# Shaping a minibinder against a MarR family regulator

The target is a MarR family winged helix-turn-helix transcriptional regulator from Actinomycetes.

Target sequence: MTDPSSTPPAARPETAAETTAESGGALSEDAVVRLRLVIARLNRQMAQAASGKDLTFAQLSALARVEQYGPLRLGELAARERVAVPSMIRTVGPLTAAGLVAKTPDPLDGRSQLLELTAAGLDAITRIRRERSALLAHRSGRLTPRQCRDLEAAIPVLELLLDEPEPTAPVADTATGTSSDAGTAG

Starting binder: SEELKKEHKKARKEADEELDEIDAKIQELFKRNASKEELQKEGAKFDTVFNSSEARFHELLYLIALAAAQ

Computed backbone of the complex, before any changes:
Amino acid sequence: MTDPSSTPPAARPETAAETTAESGGALSEDAVVRLRLVIARLNRQMAQAASGKDLTFAQLSALARVEQYGPLRLGELAARERVAVPSMIRTVGPLTAAGLVAKTPDPLDGRSQLLELTAAGLDAITRIRRERSALLAHRSGRLTPRQCRDLEAAIPVLELLLDEPEPTAPVADTATGTSSDAGTAG
Amino acid sequence: SEELKKEHKKARKEADEELDEIDAKIQELFKRNASKEELQKEGAKFDTVFNSSEARFHELLYLIALAAAQ
């Protein structure tokens, strides 16, 4: 639902028991702590199960960006990952050494290099994604059909907690974004 | 070098063992519906060990790659 103003809000009088919650909900403090820990622990357990467990989270993220946007310069990768270039050098170096990312000369600038996923890199990230999905699918076998439906229903709600995806709107260079009249065009 | 690769493997094993212990404690707290304060205390341990381990792995992997380029 992309239109919160069209929500059939229970703030209407016929739902008298909900006098305070209709302007916006808030998870209880206990629920927030438990949810954060469940997310953190599940993320680690998926990483433990995957064949790429020798990679850090930063390395896996960089590998995925090279898959998605390669060939690209290291500076562009750093910008997409929102890290400084020296940090991205430290992240990519082991990926190059392991043969998962290759550097090739930039045909538009012979002094710079482009990062590109190798066949081994594509195989690695594909396998890791499959293994993580398989862990979740296997673990769902522990659930009743009702619990599976409840979990599936929760996914769109969890998606609302995520930041908006803005991978290509550099702060300094967007002519339409910062100074003027119509920041509402989005 | 082989020394750095051995150190990385050891660091990974030690982190996994420590995180498995904290994980088991958190699971026990979940089962008995422990207070948010108890969960926050164990969760902070989980976060500290996880984050420091990731930083350590990142440094070791970088040093291994640097040594291989020499």

All structures and binding effects described here are computed predictions, not measurements.

## Around target R41 and R44

Q: Binder R12 grips target K53 and D54, I26 rests on target R41, G43 grazes target R36 and L37, and Y62 lies against target R90. What does R12I/I26D/G43K/Y62D do?

A: It is predicted to bind far more weakly, with no reliable pose. Losing three contacting side chains at once may be too much.

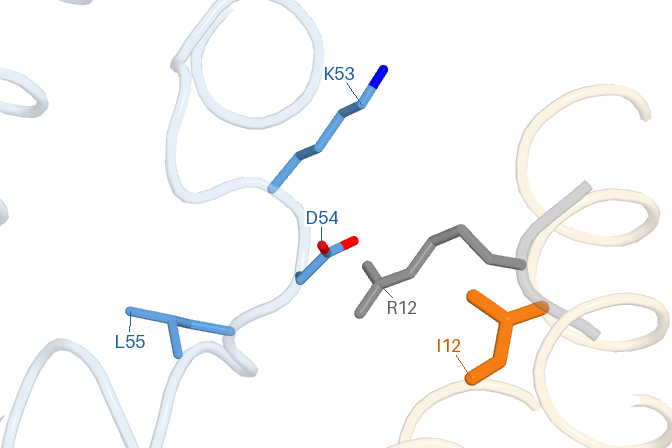
R12I overlaid on the earlier pose near target K53, D54 and L55, with the old side chain gray, the new one orange and target residues blue. Dashes in these pictures mark polar contacts in a single prediction; the text counts only contacts that most of the models share.

Q: Binder D20 forms a salt bridge with target R44, while I26 leans on target R41. How does D20Q/I26Y fare?

A: The predicted loss is large, and no convincing complex emerges. Glutamine gives up the charge, and tyrosine may be too bulky.

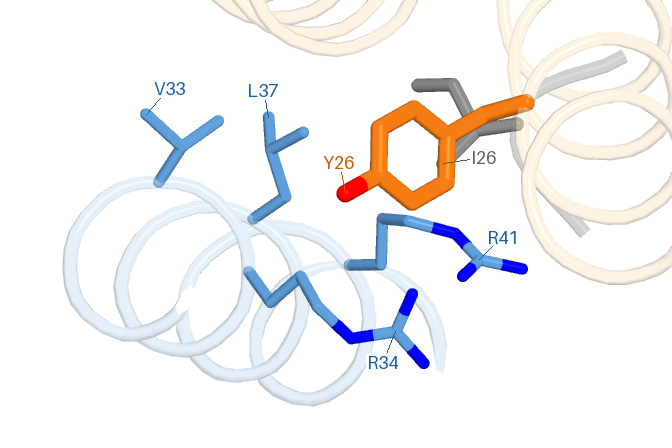
I26Y overlaid on the earlier pose beside target R34, L37 and R41.

Q: What about Q27Y/F50E, where binder Q27 hydrogen-bonds to target R41 and F50 covers target R44?

A: This mutant underperforms in silico. Y27 only brushes target R41, E50 lies against target F57, and binder D23 loses its hydrogen bond to target Q45. Weaker cover for both arginines may explain it.

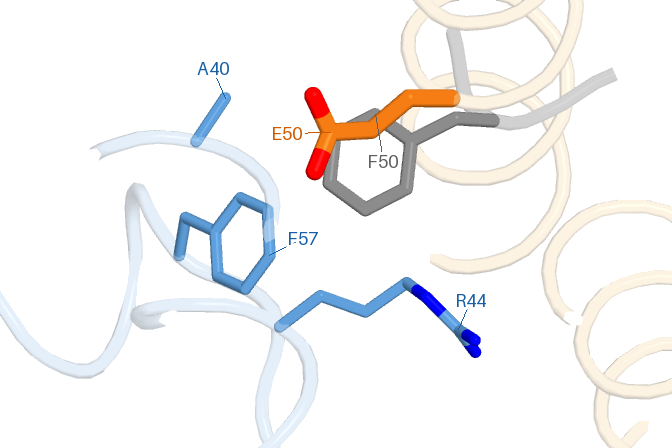
F50E with target A40, R44 and F57.

Q: Binder D23 pairs with target R41 and hydrogen-bonds to target Q45, while the binder's F57 skims target T56. What follows from D23Y/F57L?

A: It is expected to be a much weaker binder, without a dependable pose. Removing the acid that faces target R41 is a plausible cause.

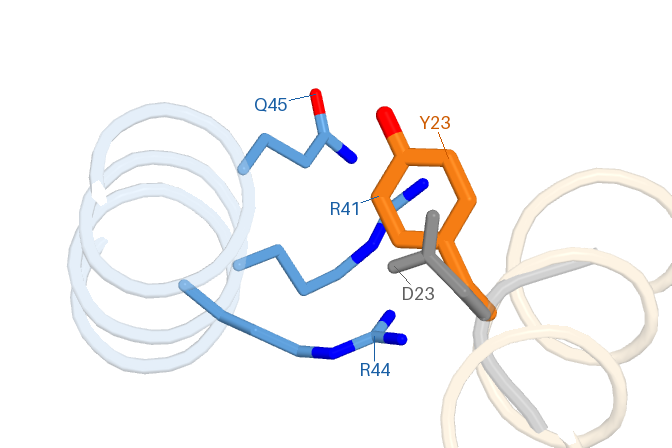
D23Y overlaid on the earlier pose near target R41, R44 and Q45.

## The K53 to T56 loop and its neighbours

Q: Binder S52 has no lasting contact, whereas H58 lies against target R90 and T91, hydrogen-bonding to the latter. What does S52A/H58N bring?

A: A large predicted gain, making this mutant the current lead. N58 hydrogen-bonds to both target T56 and T91, and binder Y62 now reaches target P94. The smaller amide may fit better between the threonines, while A52, still out of contact, may steady its helix.

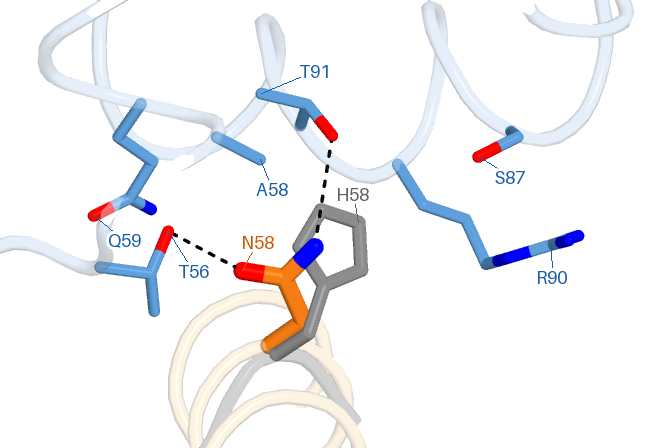
H58N among target T56, R90 and T91.

Q: Binder R12 now hydrogen-bonds to the backbone of target K53, D54 and L55, and Q27 to target R41. What happens with R12Q/Q27Y?

A: It is predicted to impair binding severely. Q12 keeps only the bond to target K53, and Y27 repeats its earlier losses at target R41 and Q45. Glutamine probably lacks the reach and donors to hold the loop as arginine does.

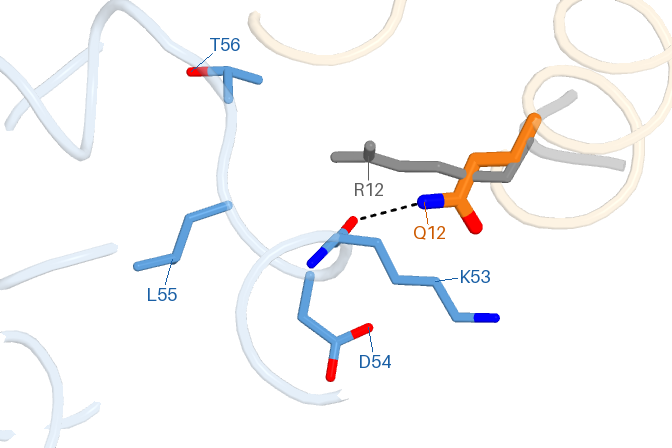
R12Q beside target K53, D54 and L55.

## Along the target helix from E29 to Q48

Q: Binder L19 sits on target R44, Q40 on target V33, F46 on target A40, R41 and R44, and A65 on target P94. How does L19D/Q40E/F46V/A65V compare?

A: It falls far below the current lead in silico and finds no trustworthy pose. Stripping nonpolar cover from target R44 may contribute.

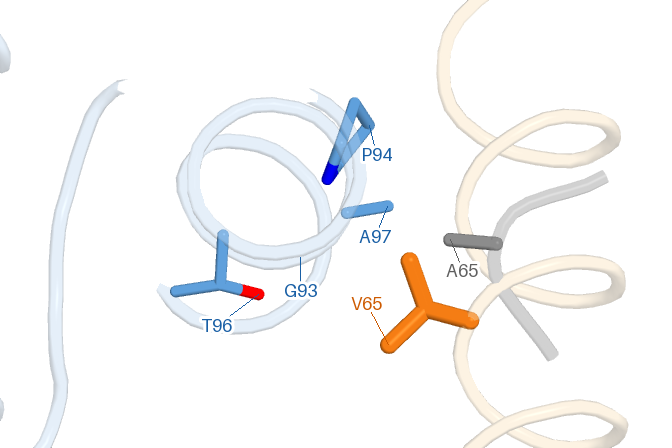
A65V with target G93, P94 and A97.

Q: Binder L19 covers target R44, and D47 makes a salt bridge with target R36. What comes of L19Q/D47R?

A: Much weaker predicted binding, in a different pose. Q19 now meets target R73, and R47 meets target R82. A positive charge facing target R36 may disfavor the original arrangement.

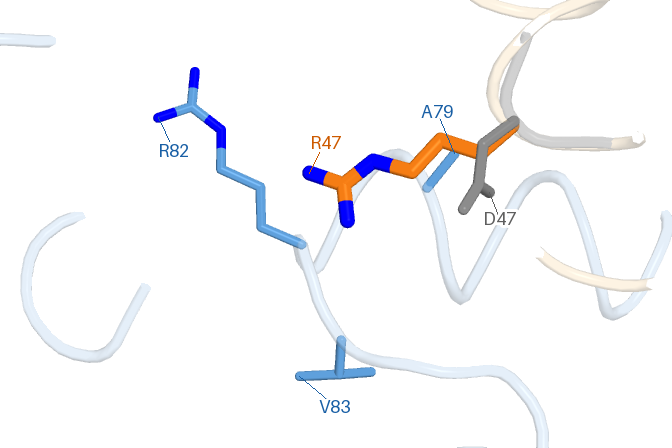
D47R near target A79, R82 and V83, with the old binder overlaid on the new pose.

Q: Binder R12 holds the target loop's backbone, and F30 nestles against target R34, L37 and V38. What is the effect of R12V/F30Y?

A: A predicted loss. V12 hardly reaches target K53, and Y30 retains only target R34. Valine has no side-chain donors, and the added hydroxyl may suit the nonpolar patch poorly.

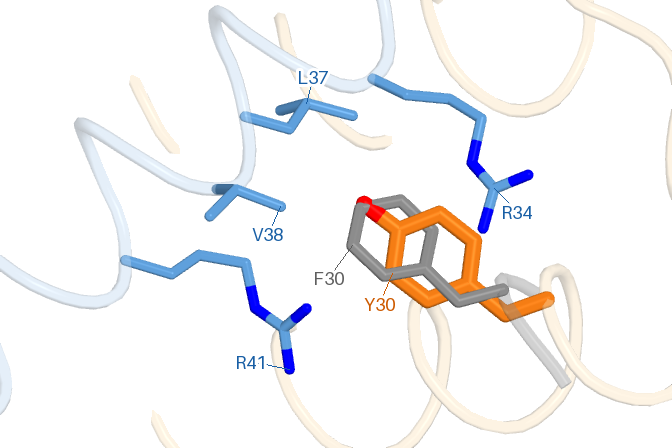
F30Y against target R34, L37 and V38.

Q: Binder K36 pairs with target E29 and touches target V33, while F46 spans target A40, R41 and R44. Where does K36Y/F46W land?

A: Predicted binding is about unchanged, and the current lead stays. W46 keeps the same partners, and Y36 trades the salt bridge for a backbone hydrogen bond with target D30. Binder D23 and Q27 lose hydrogen bonds to target Q45 and R41, but D23 gains a salt bridge with target R44, so the changes may offset each other.

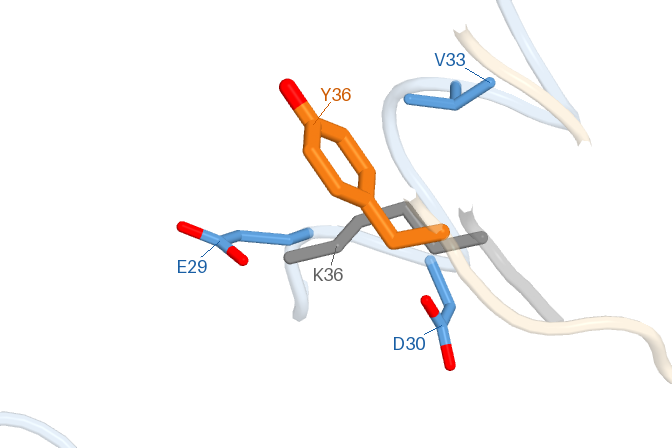
K36Y beside target E29, D30 and V33.

## The rim and the centre of the interface

Q: Binder E21 has no steady partner, and the binder's F57 only skims target T56. What does E21K/F57A do?

A: It is predicted to bind more tightly and becomes the current lead. K21 stays out of contact, A57 still skims target T56, and binder R12 stops resting on target D54. These contacts do not explain the gain.

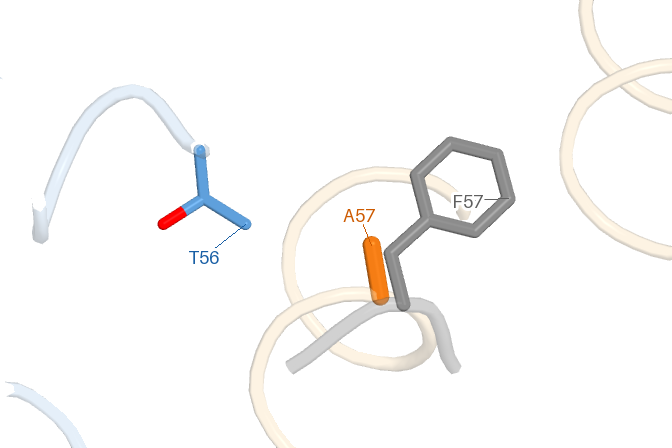
F57A near target T56.

Q: Binder D23 engages target R41 and Q45, F30 and L39 share target R34 and L37, and E54 hydrogen-bonds to the backbone of target F57. What about D23A/F30I/L39F/E54L?

A: The mutant is expected to be a far weaker binder, with no settled pose. It removes two polar anchors and reshapes a nonpolar cluster, any of which could matter.

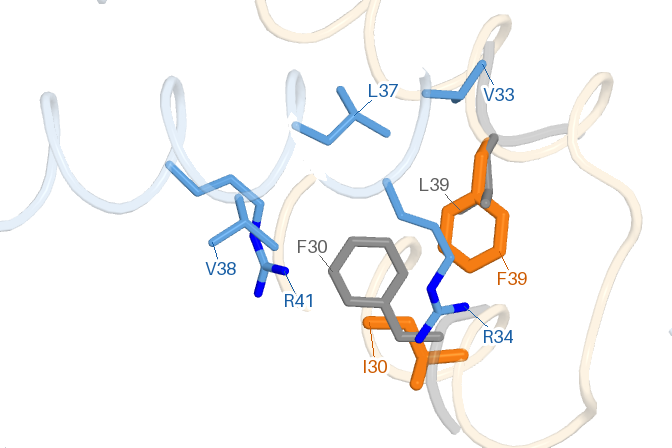
F30I and L39F overlaid on the earlier pose around target V33, R34, L37 and V38.

Q: Binder L19 rests on target R44 and L61 on target P94, while D23 and K36 pair with target R41 and E29. How does L19Y/D23S/K36M/L61K fare?

A: Predicted binding drops sharply, and the placement is uncertain. Two salt bridges become impossible, although the one to target E29 seemed dispensable in K36Y/F46W.

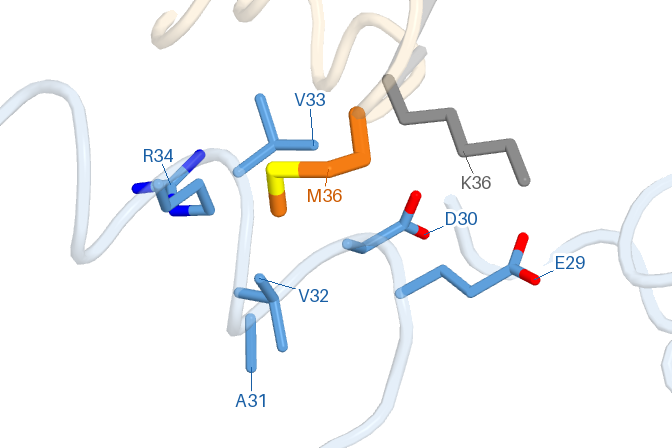
K36M overlaid on the earlier pose near target E29, D30 and V33.

Q: Binder H8 and K31 lack steady contacts, D16 forms a salt bridge with target R44, and Q40 touches target V33. What results from H8F/D16N/K31D/Q40L?

A: It outperforms the current lead in silico and takes its place. F8 settles on target D54, N16 hydrogen-bonds to target R44, L40 meets target V33, and D31 stays unengaged. Binder R12 gains a bond to the backbone of target L55. Extra nonpolar contact may help, but no single replacement can be credited.

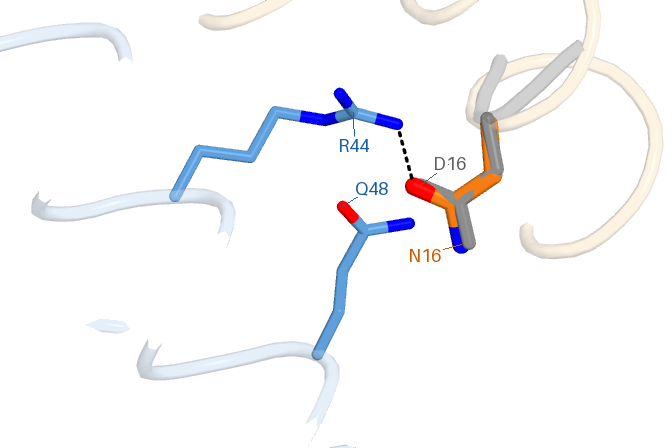
D16N with target R44 and Q48.

Q: Binder N16 bonds to target R44, L39 fits against target V33, R34 and L37, D47 pairs with target R36, and A65 touches target P94. What does N16G/L39V/D47L/A65M bring?

A: A large predicted loss. M65 spreads over target G93, P94 and A97, but G16 keeps only a backbone bond, and V39 and L47 scarcely reach their partners. The added edge contact apparently cannot repay these losses.

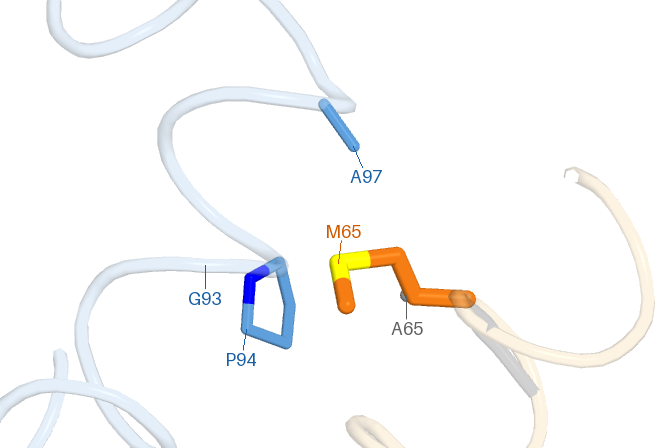
A65M near target G93, P94 and A97, with the old binder overlaid on the new pose.

Q: Binder L19, D23, K36 and E54 contact target R44, R41, E29 and F57, respectively. What happens with L19F/D23N/K36E/E54Q?

A: It is predicted to bind much more weakly, and no credible pose appears. Two acids are neutralized, and E36 may repel target E29.

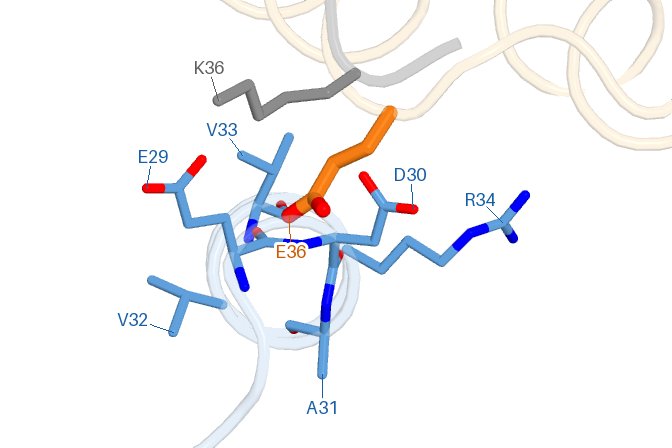
K36E overlaid on the earlier pose beside target E29, D30 and V33.

Q: Binder N16 hydrogen-bonds to target R44, and F30 covers target R34, L37 and V38. How does N16F/F30H compare?

A: It underperforms badly in silico. F16 turns to target Q48, and H30 hydrogen-bonds to target R34 but leaves L37 and V38. As with tyrosine, a more polar ring seems ill suited to position 30.

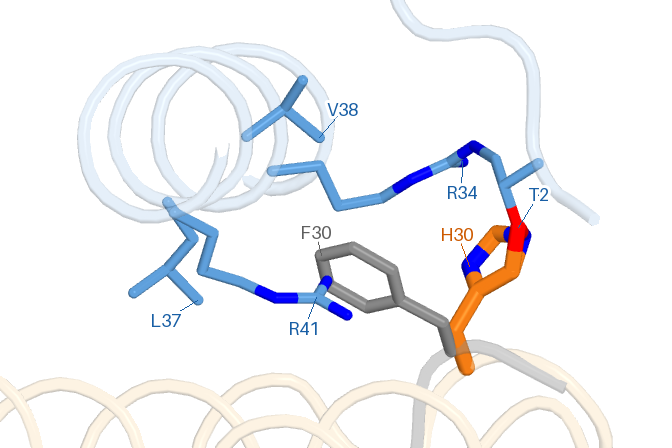
F30H with target R34, L37 and V38.

Q: Binder F8 lies on target D54, and G43 sits just within reach of target R36 and L37. What does F8H/G43M do?

A: It is predicted to impair binding greatly. H8 only grazes target D54, while M43 presses on target V33, R36 and L37, and binder F50 leaves target R44. Methionine may wedge the surfaces apart, though the reversal at position 8 could also contribute.

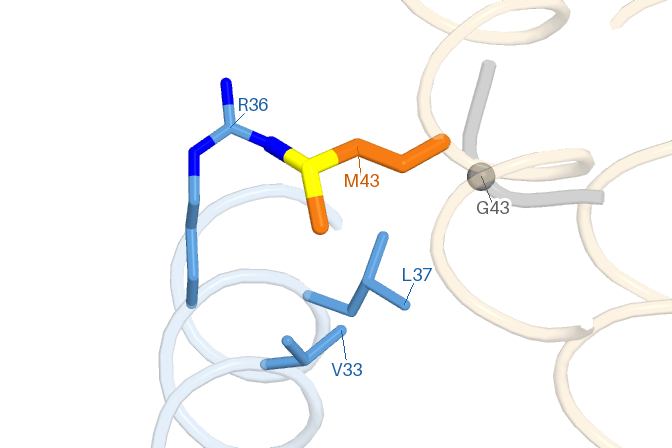
G43M against target V33, R36 and L37.

## What this target asks of a binder

The best design carries H8F/D16N/E21K/K31D/Q40L/S52A/F57A/H58N and is predicted to bind far more tightly than the start, with a confidently modelled interface.

Final binder: SEELKKEFKKARKEANEELDKIDAKIQELFDRNASKEELLKEGAKFDTVFNASEARANELLYLIALAAAQ

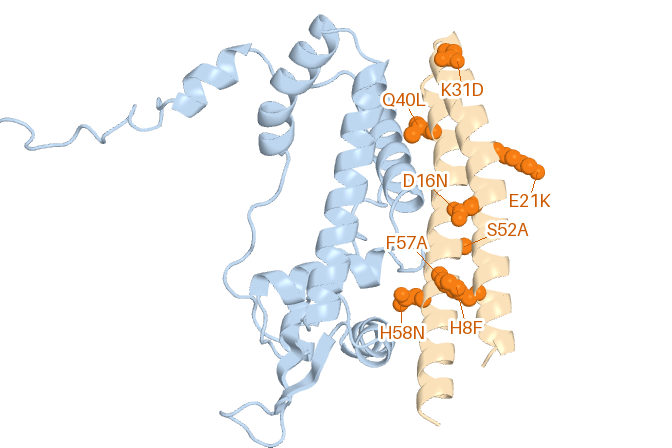
The whole final complex, with the target pale blue, the binder pale orange and side chains that differ from the start as orange spheres.

Every mutant combines replacements, so preferences at single positions are inferences. The predictions favor acids at binder 20, 23 and 47, facing target R44, R41 and R36, with N16 and Q27 adding hydrogen bonds. They also favor nonpolar cover for the long side chains of target R41 and R44, from binder L19, I26, F50 and an aromatic at 46.

Binder F30, L39 and L40 suit the patch around target V33, L37 and V38. The target loop is held by binder F8, R12, E54 and N58, the last bridging target T56 and T91, while binder L61, Y62 and A65 cover target P94.

The predictions argue against replacing binder R12 or D23, putting polar rings at 30 or bulk at 43, and setting like charges opposite target R36 or E29.